# Designing a nanobody against an ArsR-type helix-turn-helix protein

The target was an HTH arsR-type domain-containing protein from Actinomycetes.

Target sequence: MDAARLAQILSALGSEPRLRIIASLETESTHVSELARRLGMSRPLLYQHLNRLEAARLIESGLEQLGESRVRKHYWVAPFQLEITPDHIVRLINQE

Starting nanobody, numbered sequentially along the chain: QVQLVESGGGLVQPGGSLRLSCAASGSISGLIAMGWYRQAPGEQRESVASMFFDGFTNYADSVKGRFTISRDNAKNTVALQMNSLKPEDTAVYYCHALRDGPDYLELYWGQGTQVTVSS

Every structure and outcome here comes from computer prediction, and none was measured in a lab.

## Trial 1: L105D

The replacement L105D, in the nanobody's CDR3, was expected to hurt binding. Leu105 had shared a backbone hydrogen bond with the target's Val71 and rested its side chain against Lys73, both on a strand. With aspartate, the model could not place the nanobody reliably. A positive lysine might seem to invite an acidic partner, but lysine also has a long hydrocarbon stem, and a nonpolar neighbor probably suited it better. The starting design remained the baseline.

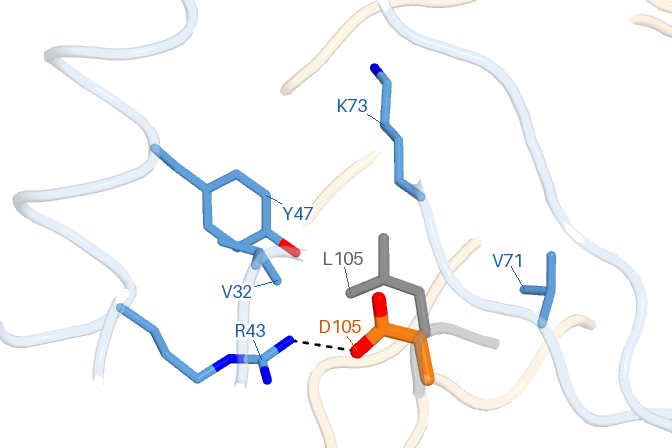
L105D near target residues Tyr47, Val71 and Lys73, with the old side chain in gray, the new one in orange and the target's residues in blue. These views use one predicted model apiece and draw its polar contacts as dashes; the text counts only contacts that most of the models share.

## Trial 2: I32Q

With I32Q in CDR1, the nanobody was less likely to bind, by the model. Ile32 had leaned against Tyr47, on a target helix, and the glutamine version gave no trustworthy complex. A branched hydrocarbon can cover an aromatic ring without stranding any polar atoms, which may be why an amide was a poor substitute. Isoleucine stayed.

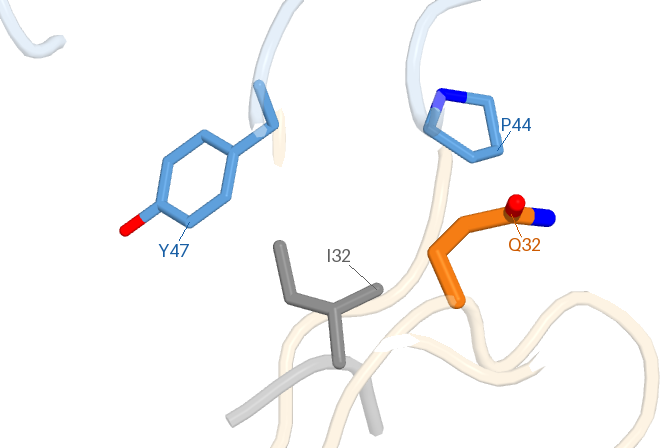
I32Q beside the target's Pro44 and Tyr47.

## Trial 3: L107Q

L107Q, in CDR3, was expected to help a great deal. Leu107 had made a backbone hydrogen bond to the target's Ser69 and lain against Val71. Glutamine preserved both, settled against Ser69 as well, and added a hydrogen bond to the target's Gln65. Elsewhere, the nanobody's Glu106 gained a hydrogen bond to Ser69, and its Phe53 met the target's Pro44 and Tyr47.

This partly polar patch seemed to suit a side chain that could lie along the surface and hydrogen-bond at its tip. The design with Gln107 became the baseline.

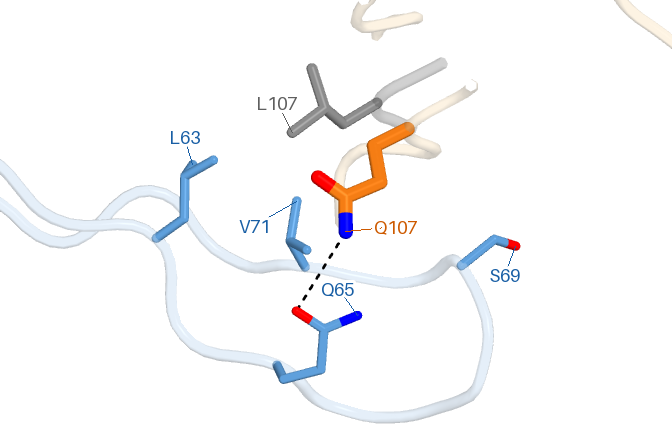
L107Q among target residues Leu63, Gln65, Ser69 and Val71.

## Trial 4: F52G

The model judged binding less likely after F52G in CDR2. Phe52 had sat against the target's Asn51, whereas glycine made no lasting contact, and the nanobody's neighboring Phe53 lost Pro44 and Tyr47. Removing the ring probably left a gap and loosened the loop, since glycine allows the backbone much more freedom. The baseline kept phenylalanine.

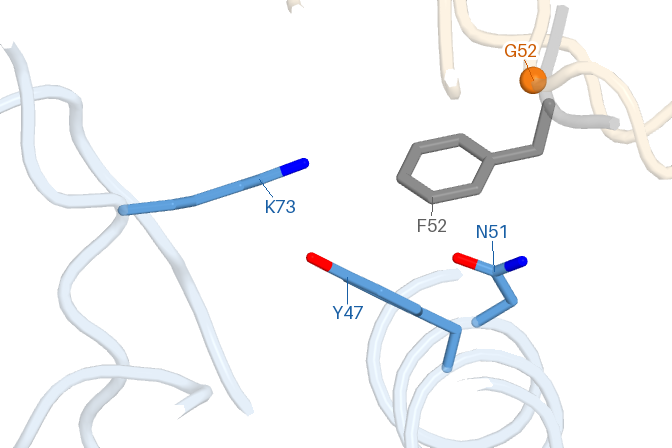
F52G with the target's Tyr47, Asn51 and Lys73.

## Trial 5: Y104L

Y104L, in CDR3, was expected to hurt. Tyr104 had both lain against the target's Arg70 and hydrogen-bonded to it. Leucine touched a wider patch, spanning Leu66, Arg70, Val71 and Arg72, but could not make that bond. The nanobody's Asp103 gained a backbone hydrogen bond to Ser33 and its Glu106 a salt bridge to Arg70, while its Phe53 lost Pro44 and Tyr47 and its Asp100 no longer pressed against Tyr47.

The new contacts apparently did not make up for a hydroxyl-bearing ring beside arginine and a snug fit at the helix. Tyrosine was retained.

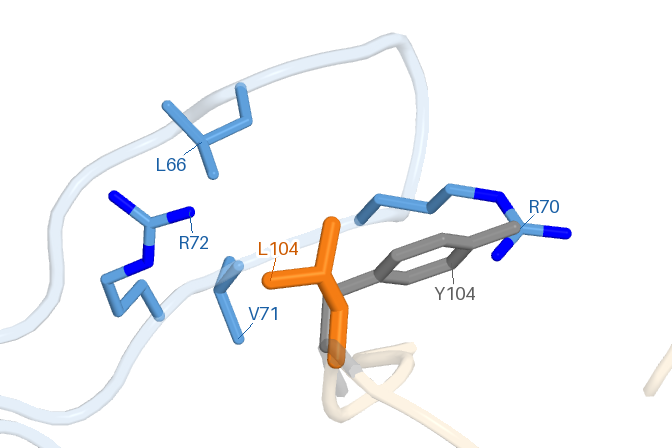
Y104L next to target residues Leu66, Arg70, Val71 and Arg72.

## Trial 6: D54R

By the model, D54R in CDR2 made the nanobody far less likely to bind. Asp54 had nestled against the target's Gln48, and with arginine no dependable arrangement of the two proteins emerged. The replacement added length and reversed the charge facing a helix that already carries Arg43 and Arg52, so crowding or repulsion could have been responsible. It was not carried forward.

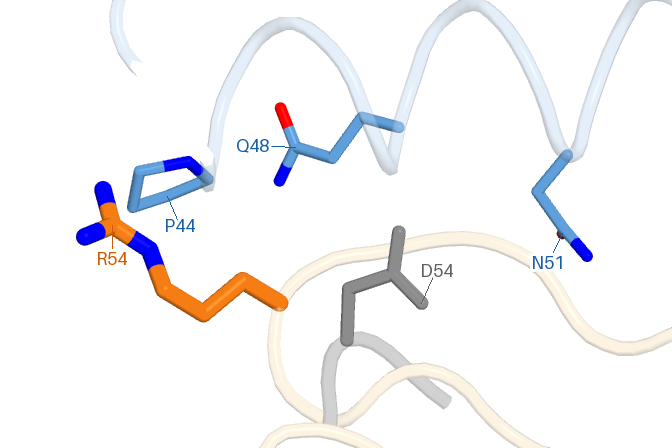
D54R near the target's Pro44, Gln48 and Asn51.

## Trial 7: F56L

F56L, also in CDR2, was expected to make little difference. Phe56 had covered the target's Asn51 and Ala55, and leucine covered Asn51 and Arg52 instead. The nanobody's Leu98 picked up the target's Leu63, and Leu105 regained Lys73. In exchange, Phe53 lost Pro44 and Asp103 lost its backbone hydrogen bond to Arg72. An aromatic ring did not appear essential at this spot, but the baseline stayed as it was.

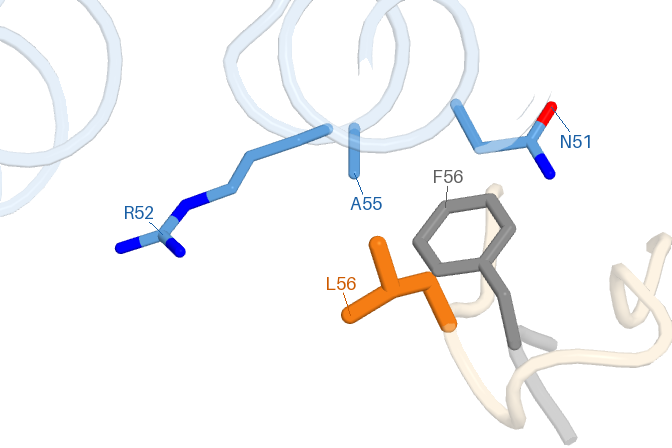
F56L alongside target residues Asn51, Arg52 and Ala55.

## Trial 8: F52I

After F52I, binding was about as likely as before, by the model. Where phenylalanine had rested on the target's Asn51, isoleucine only grazed Asn51 and Lys73. The nanobody's Phe53 lost Pro44 and Tyr47, while its Phe56 reached the target's Glu54 and its Leu98 reached Leu63. Those gains may have offset the losses, with isoleucine supplying some of the bulk that glycine had lacked. Phenylalanine remained for the next trial.

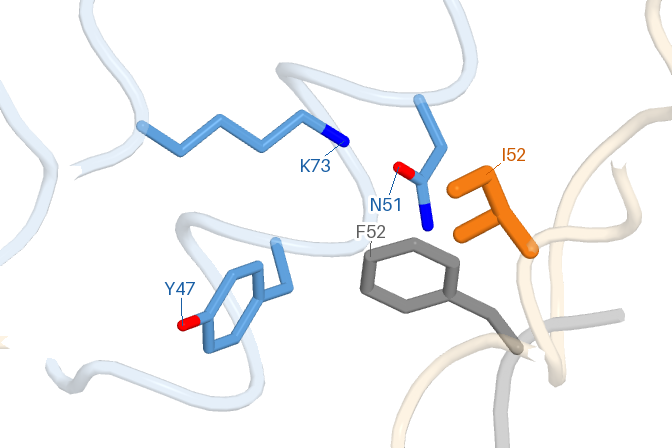
F52I facing the target's Tyr47, Asn51 and Lys73.

## Trial 9: L105K

L105K was expected to hurt badly. The baseline's Leu105 had held the target's Val71 through a backbone hydrogen bond, and lysine left the model without a credible complex. A positive charge would sit uncomfortably near the target's Arg43 and Lys73. Since aspartate had also fared poorly, the site probably disfavored charge of either sign. Leucine stayed.

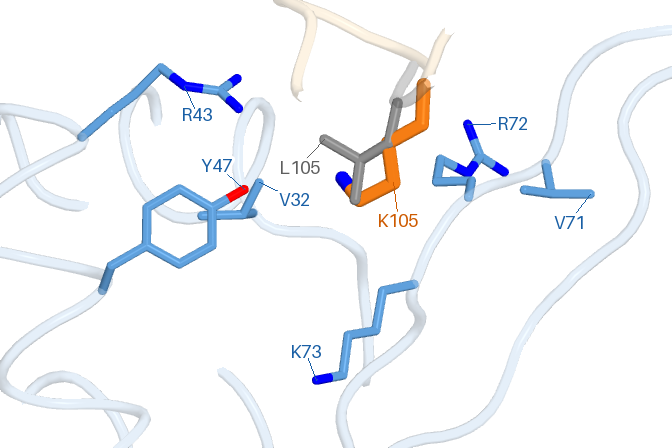
L105K among target residues Arg43, Tyr47, Val71 and Lys73.

## Trial 10: D100Y

With D100Y in CDR3, the model found the nanobody less likely to bind. Asp100 had formed a salt bridge with the target's Arg43, and had both touched and hydrogen-bonded to Tyr47. Tyrosine lay across Arg43, Pro44 and Tyr47 but made neither polar bond. The nanobody's Phe53 lost Pro44 and Tyr47, and its Glu106 lost the hydrogen bond to Ser69, although its Asp61 gained a salt bridge to Arg57.

A compact carboxylate able to engage both arginine and tyrosine seemed worth more than a broad ring. Asp100 was kept.

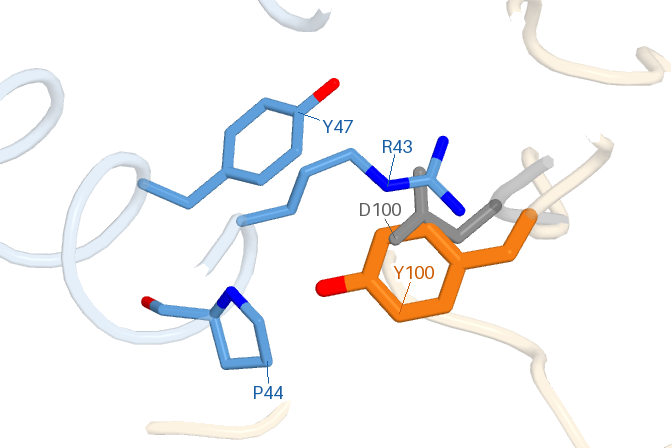
D100Y by the target's Arg43, Pro44 and Tyr47.

## Trial 11: F52W

The replacement F52W was expected to help. Phenylalanine had reached only the target's Asn51, while tryptophan extended to Tyr47 and Lys73 too. The nanobody's Gln107 gave up its close fit against Ser69. The larger ring system probably filled the space between the target's helix and strand more completely. This design, carrying L107Q+F52W, became the baseline.

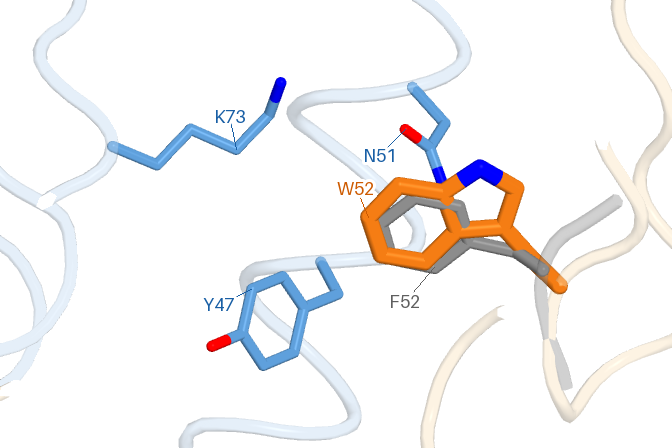
F52W with target residues Tyr47, Asn51 and Lys73.

## Trial 12: G101R

G101R, in CDR3, made binding more likely, by the model. Glycine had only brushed the target's Ser33 and Arg43, and arginine did no more. Meanwhile the nanobody's Trp52 lost Lys73, its Phe53 lost Tyr47, and its Gln107 lost the hydrogen bond to Gln65.

The contacts did not explain the improvement. Replacing glycine may have restricted the loop to a useful shape, but that is a guess. The baseline now carried L107Q+F52W+G101R.

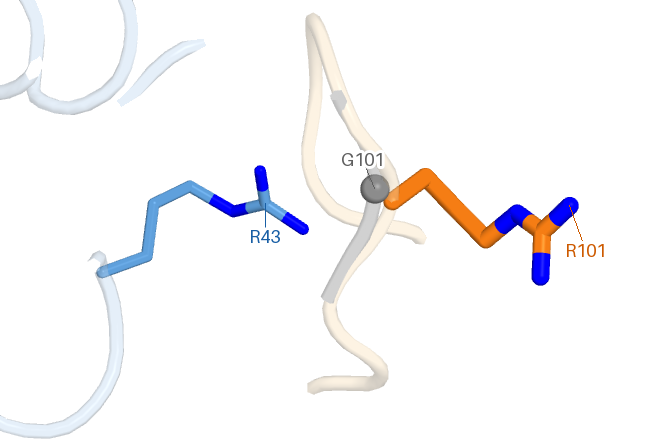
G101R near the target's Arg43.

## Trial 13: W52Y

W52Y was expected to hurt. Trp52 had spanned the target's Tyr47 and Asn51. Tyrosine held on to Asn51 and added a hydrogen bond to Lys73, but no longer met Tyr47. As in the comparison with phenylalanine, the broader ring was favored, which suggested that covering Tyr47 mattered more than a new polar bond. Tryptophan stayed.

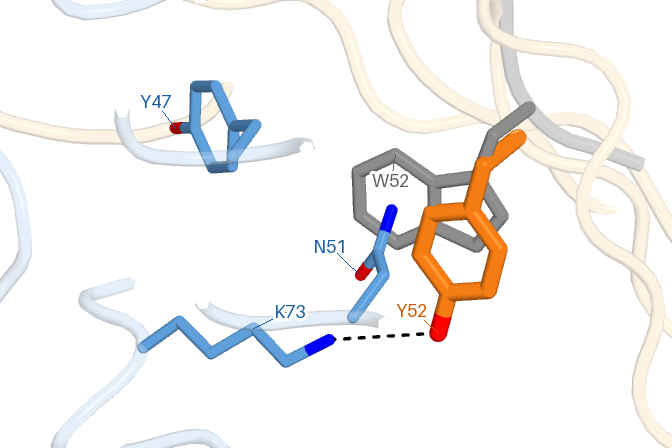
W52Y beside the target's Tyr47, Asn51 and Lys73.

## Trial 14: L105I

The model saw little change in the likelihood of binding with L105I. Isoleucine preserved the backbone hydrogen bond to the target's Val71, while side-chain contact shifted from Lys73 to Tyr47 and Val71. A nonpolar residue of the same size apparently served as well despite its different branching. The baseline retained leucine.

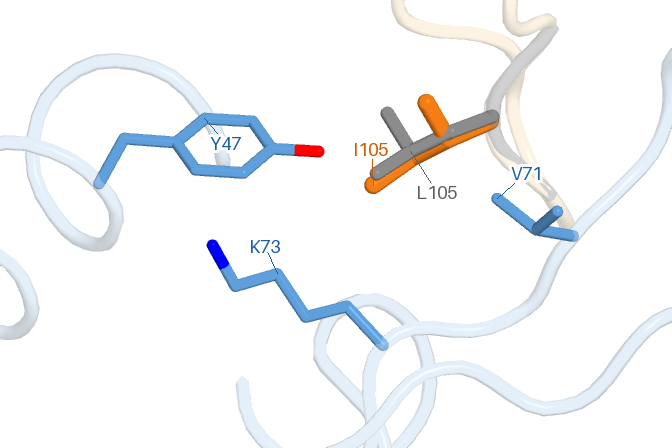
L105I among the target's Tyr47, Val71 and Lys73.

## Trial 15: L105R

L105R left the nanobody much less likely to bind, by the model. Leucine had bonded to the target's Val71 through its backbone and leaned on Lys73, but the arginine version could not be positioned with any certainty. The result echoed lysine and supported the inference that a long, positive side chain did not suit this site. The baseline was unchanged.

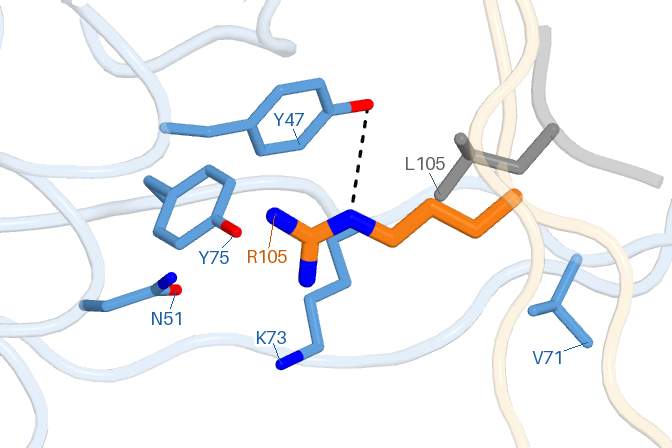
L105R near target residues Tyr47, Asn51, Val71, Lys73 and Tyr75.

## Trial 16: L105Y

Binding was expected to suffer greatly from L105Y. Tyrosine kept leucine's backbone hydrogen bond to the target's Val71 and its contact with Lys73, and it added side-chain contact with Val71 and a hydrogen bond to Tyr47. The losses appeared in the nanobody's CDR2: Trp52 traded Asn51 for Lys73, Phe53 lost Pro44, and Asp54 lost Gln48.

The bulkier ring may have pushed CDR2 away from the helix, so a residue that looked well connected locally could still spoil the overall fit. Leucine stayed.

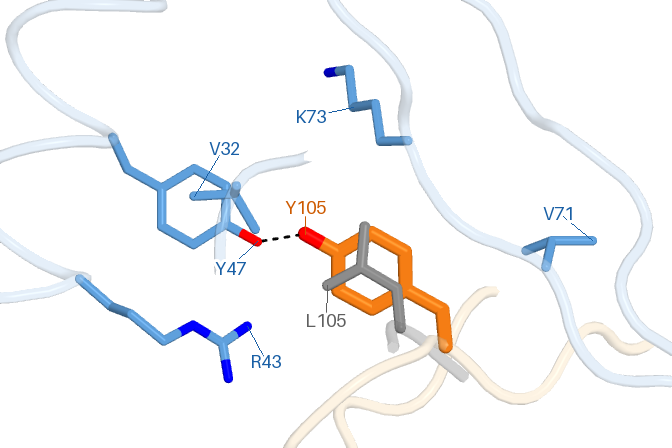
L105Y with the target's Arg43, Tyr47, Val71 and Lys73.

## Trial 17: W52I

W52I was expected to hurt considerably. Isoleucine kept tryptophan's contact with the target's Asn51 but not with Tyr47, and the nanobody's Phe53 lost Pro44. Isoleucine had earlier matched phenylalanine, but it now faced a baseline with both Trp52 and Arg101. Its smaller side chain probably could not cover the same surface, and tryptophan was retained.

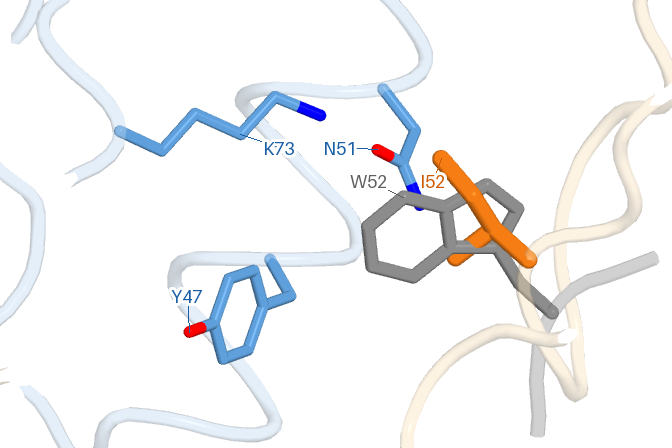
W52I opposite target residues Tyr47, Asn51 and Lys73.

## Trial 18: Y108F

Y108F, at the end of CDR3, was expected neither to help nor to hurt appreciably. Tyr108 had only skimmed the target's Ser69, and phenylalanine made no consistent contact. The hydroxyl seemed to contribute little at this edge of the interface. The baseline kept tyrosine.

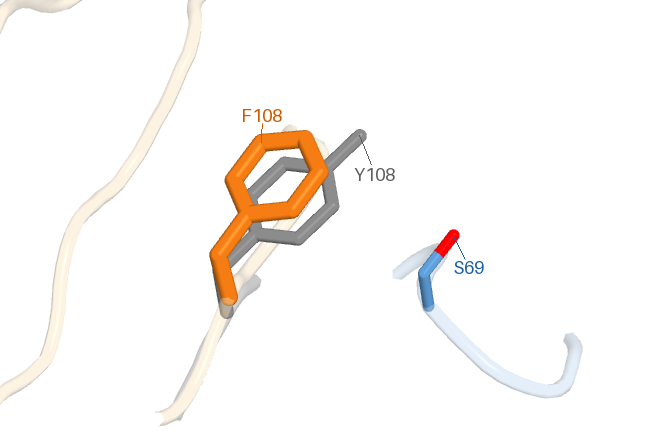
Y108F near the target's Ser69.

## Trial 19: D54L

The nanobody was less likely to bind with D54L, by the model. Leucine kept aspartate's contact with the target's Gln48 and also reached Pro44, which the nanobody's Phe53 then lost. Leucine may simply have displaced its neighbor while giving up a useful negative charge. Together with the arginine result, this suggested a preference for a small acidic side chain, and Asp54 stayed.

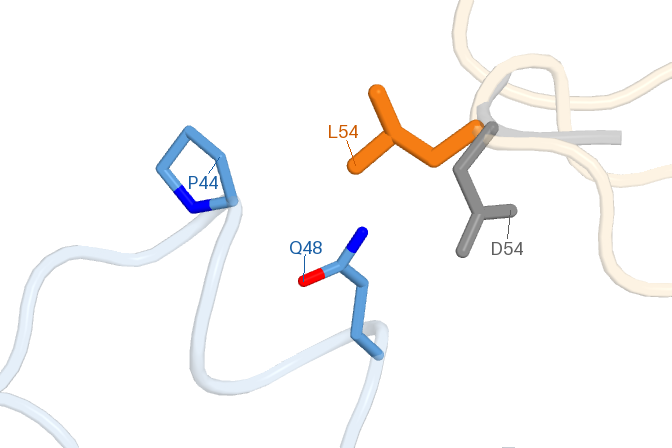
D54L beside the target's Pro44 and Gln48.

## The final design

The best design was the baseline from trial 12, carrying F52W+G101R+L107Q. By the model, it was far more likely to bind than the starting nanobody, and its interface was predicted with confidence.

Final sequence: QVQLVESGGGLVQPGGSLRLSCAASGSISGLIAMGWYRQAPGEQRESVASMWFDGFTNYADSVKGRFTISRDNAKNTVALQMNSLKPEDTAVYYCHALRDRPDYLEQYWGQGTQVTVSS

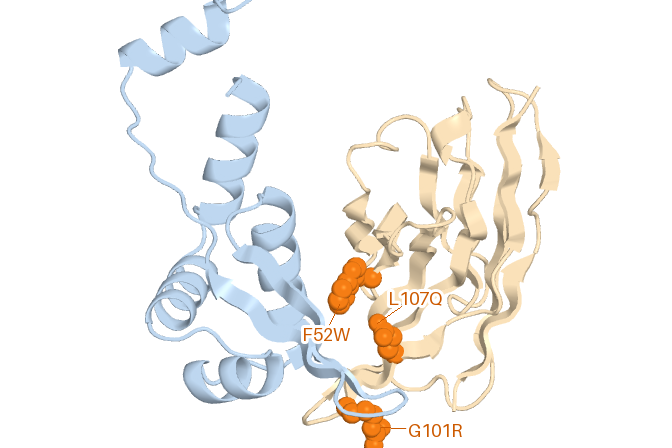
The whole final complex, with the target in pale blue, the nanobody in pale orange and the side chains that differ from the start as orange spheres.

## What the predictions favor against this target

Along the target's helix from Arg43 to Ala55, the predictions favored nonpolar cover combined with well-placed acids. The nanobody's Ile32 and Trp52 covered Tyr47, its Phe53 met Pro44, and its Phe56 lay over Asn51 and Ala55. Tryptophan was the best residue tried at position 52, while position 56 tolerated leucine. Aspartate was preferred at position 100, bonding to Arg43 and Tyr47, and at position 54, beside Gln48.

Along the target's Ser69 to Lys73, they favored a CDR3 held by backbone hydrogen bonds from positions 103, 105 and 107. Position 105 called for a medium-sized aliphatic side chain, leucine or isoleucine. Tyrosine suited position 104, against the target's Arg70, and glutamine at 107 gave the largest predicted gain. Arginine was favored over glycine at 101 for reasons the contacts left open. The final model also showed a salt bridge from the nanobody's Asp103 to the target's Arg37, and like charges close together at framework Lys64 and the target's Arg57, though neither position was varied.

The predictions argued against charge or a bulky ring at 105, glutamine at 32, shrinking Trp52, and trading the polar side chains at 54, 100 or 104 for the greasier ones tried. They also disfavored arginine at 54. Extra contacts at a replaced residue often came with losses elsewhere, so the model's preferences were best read across the whole interface.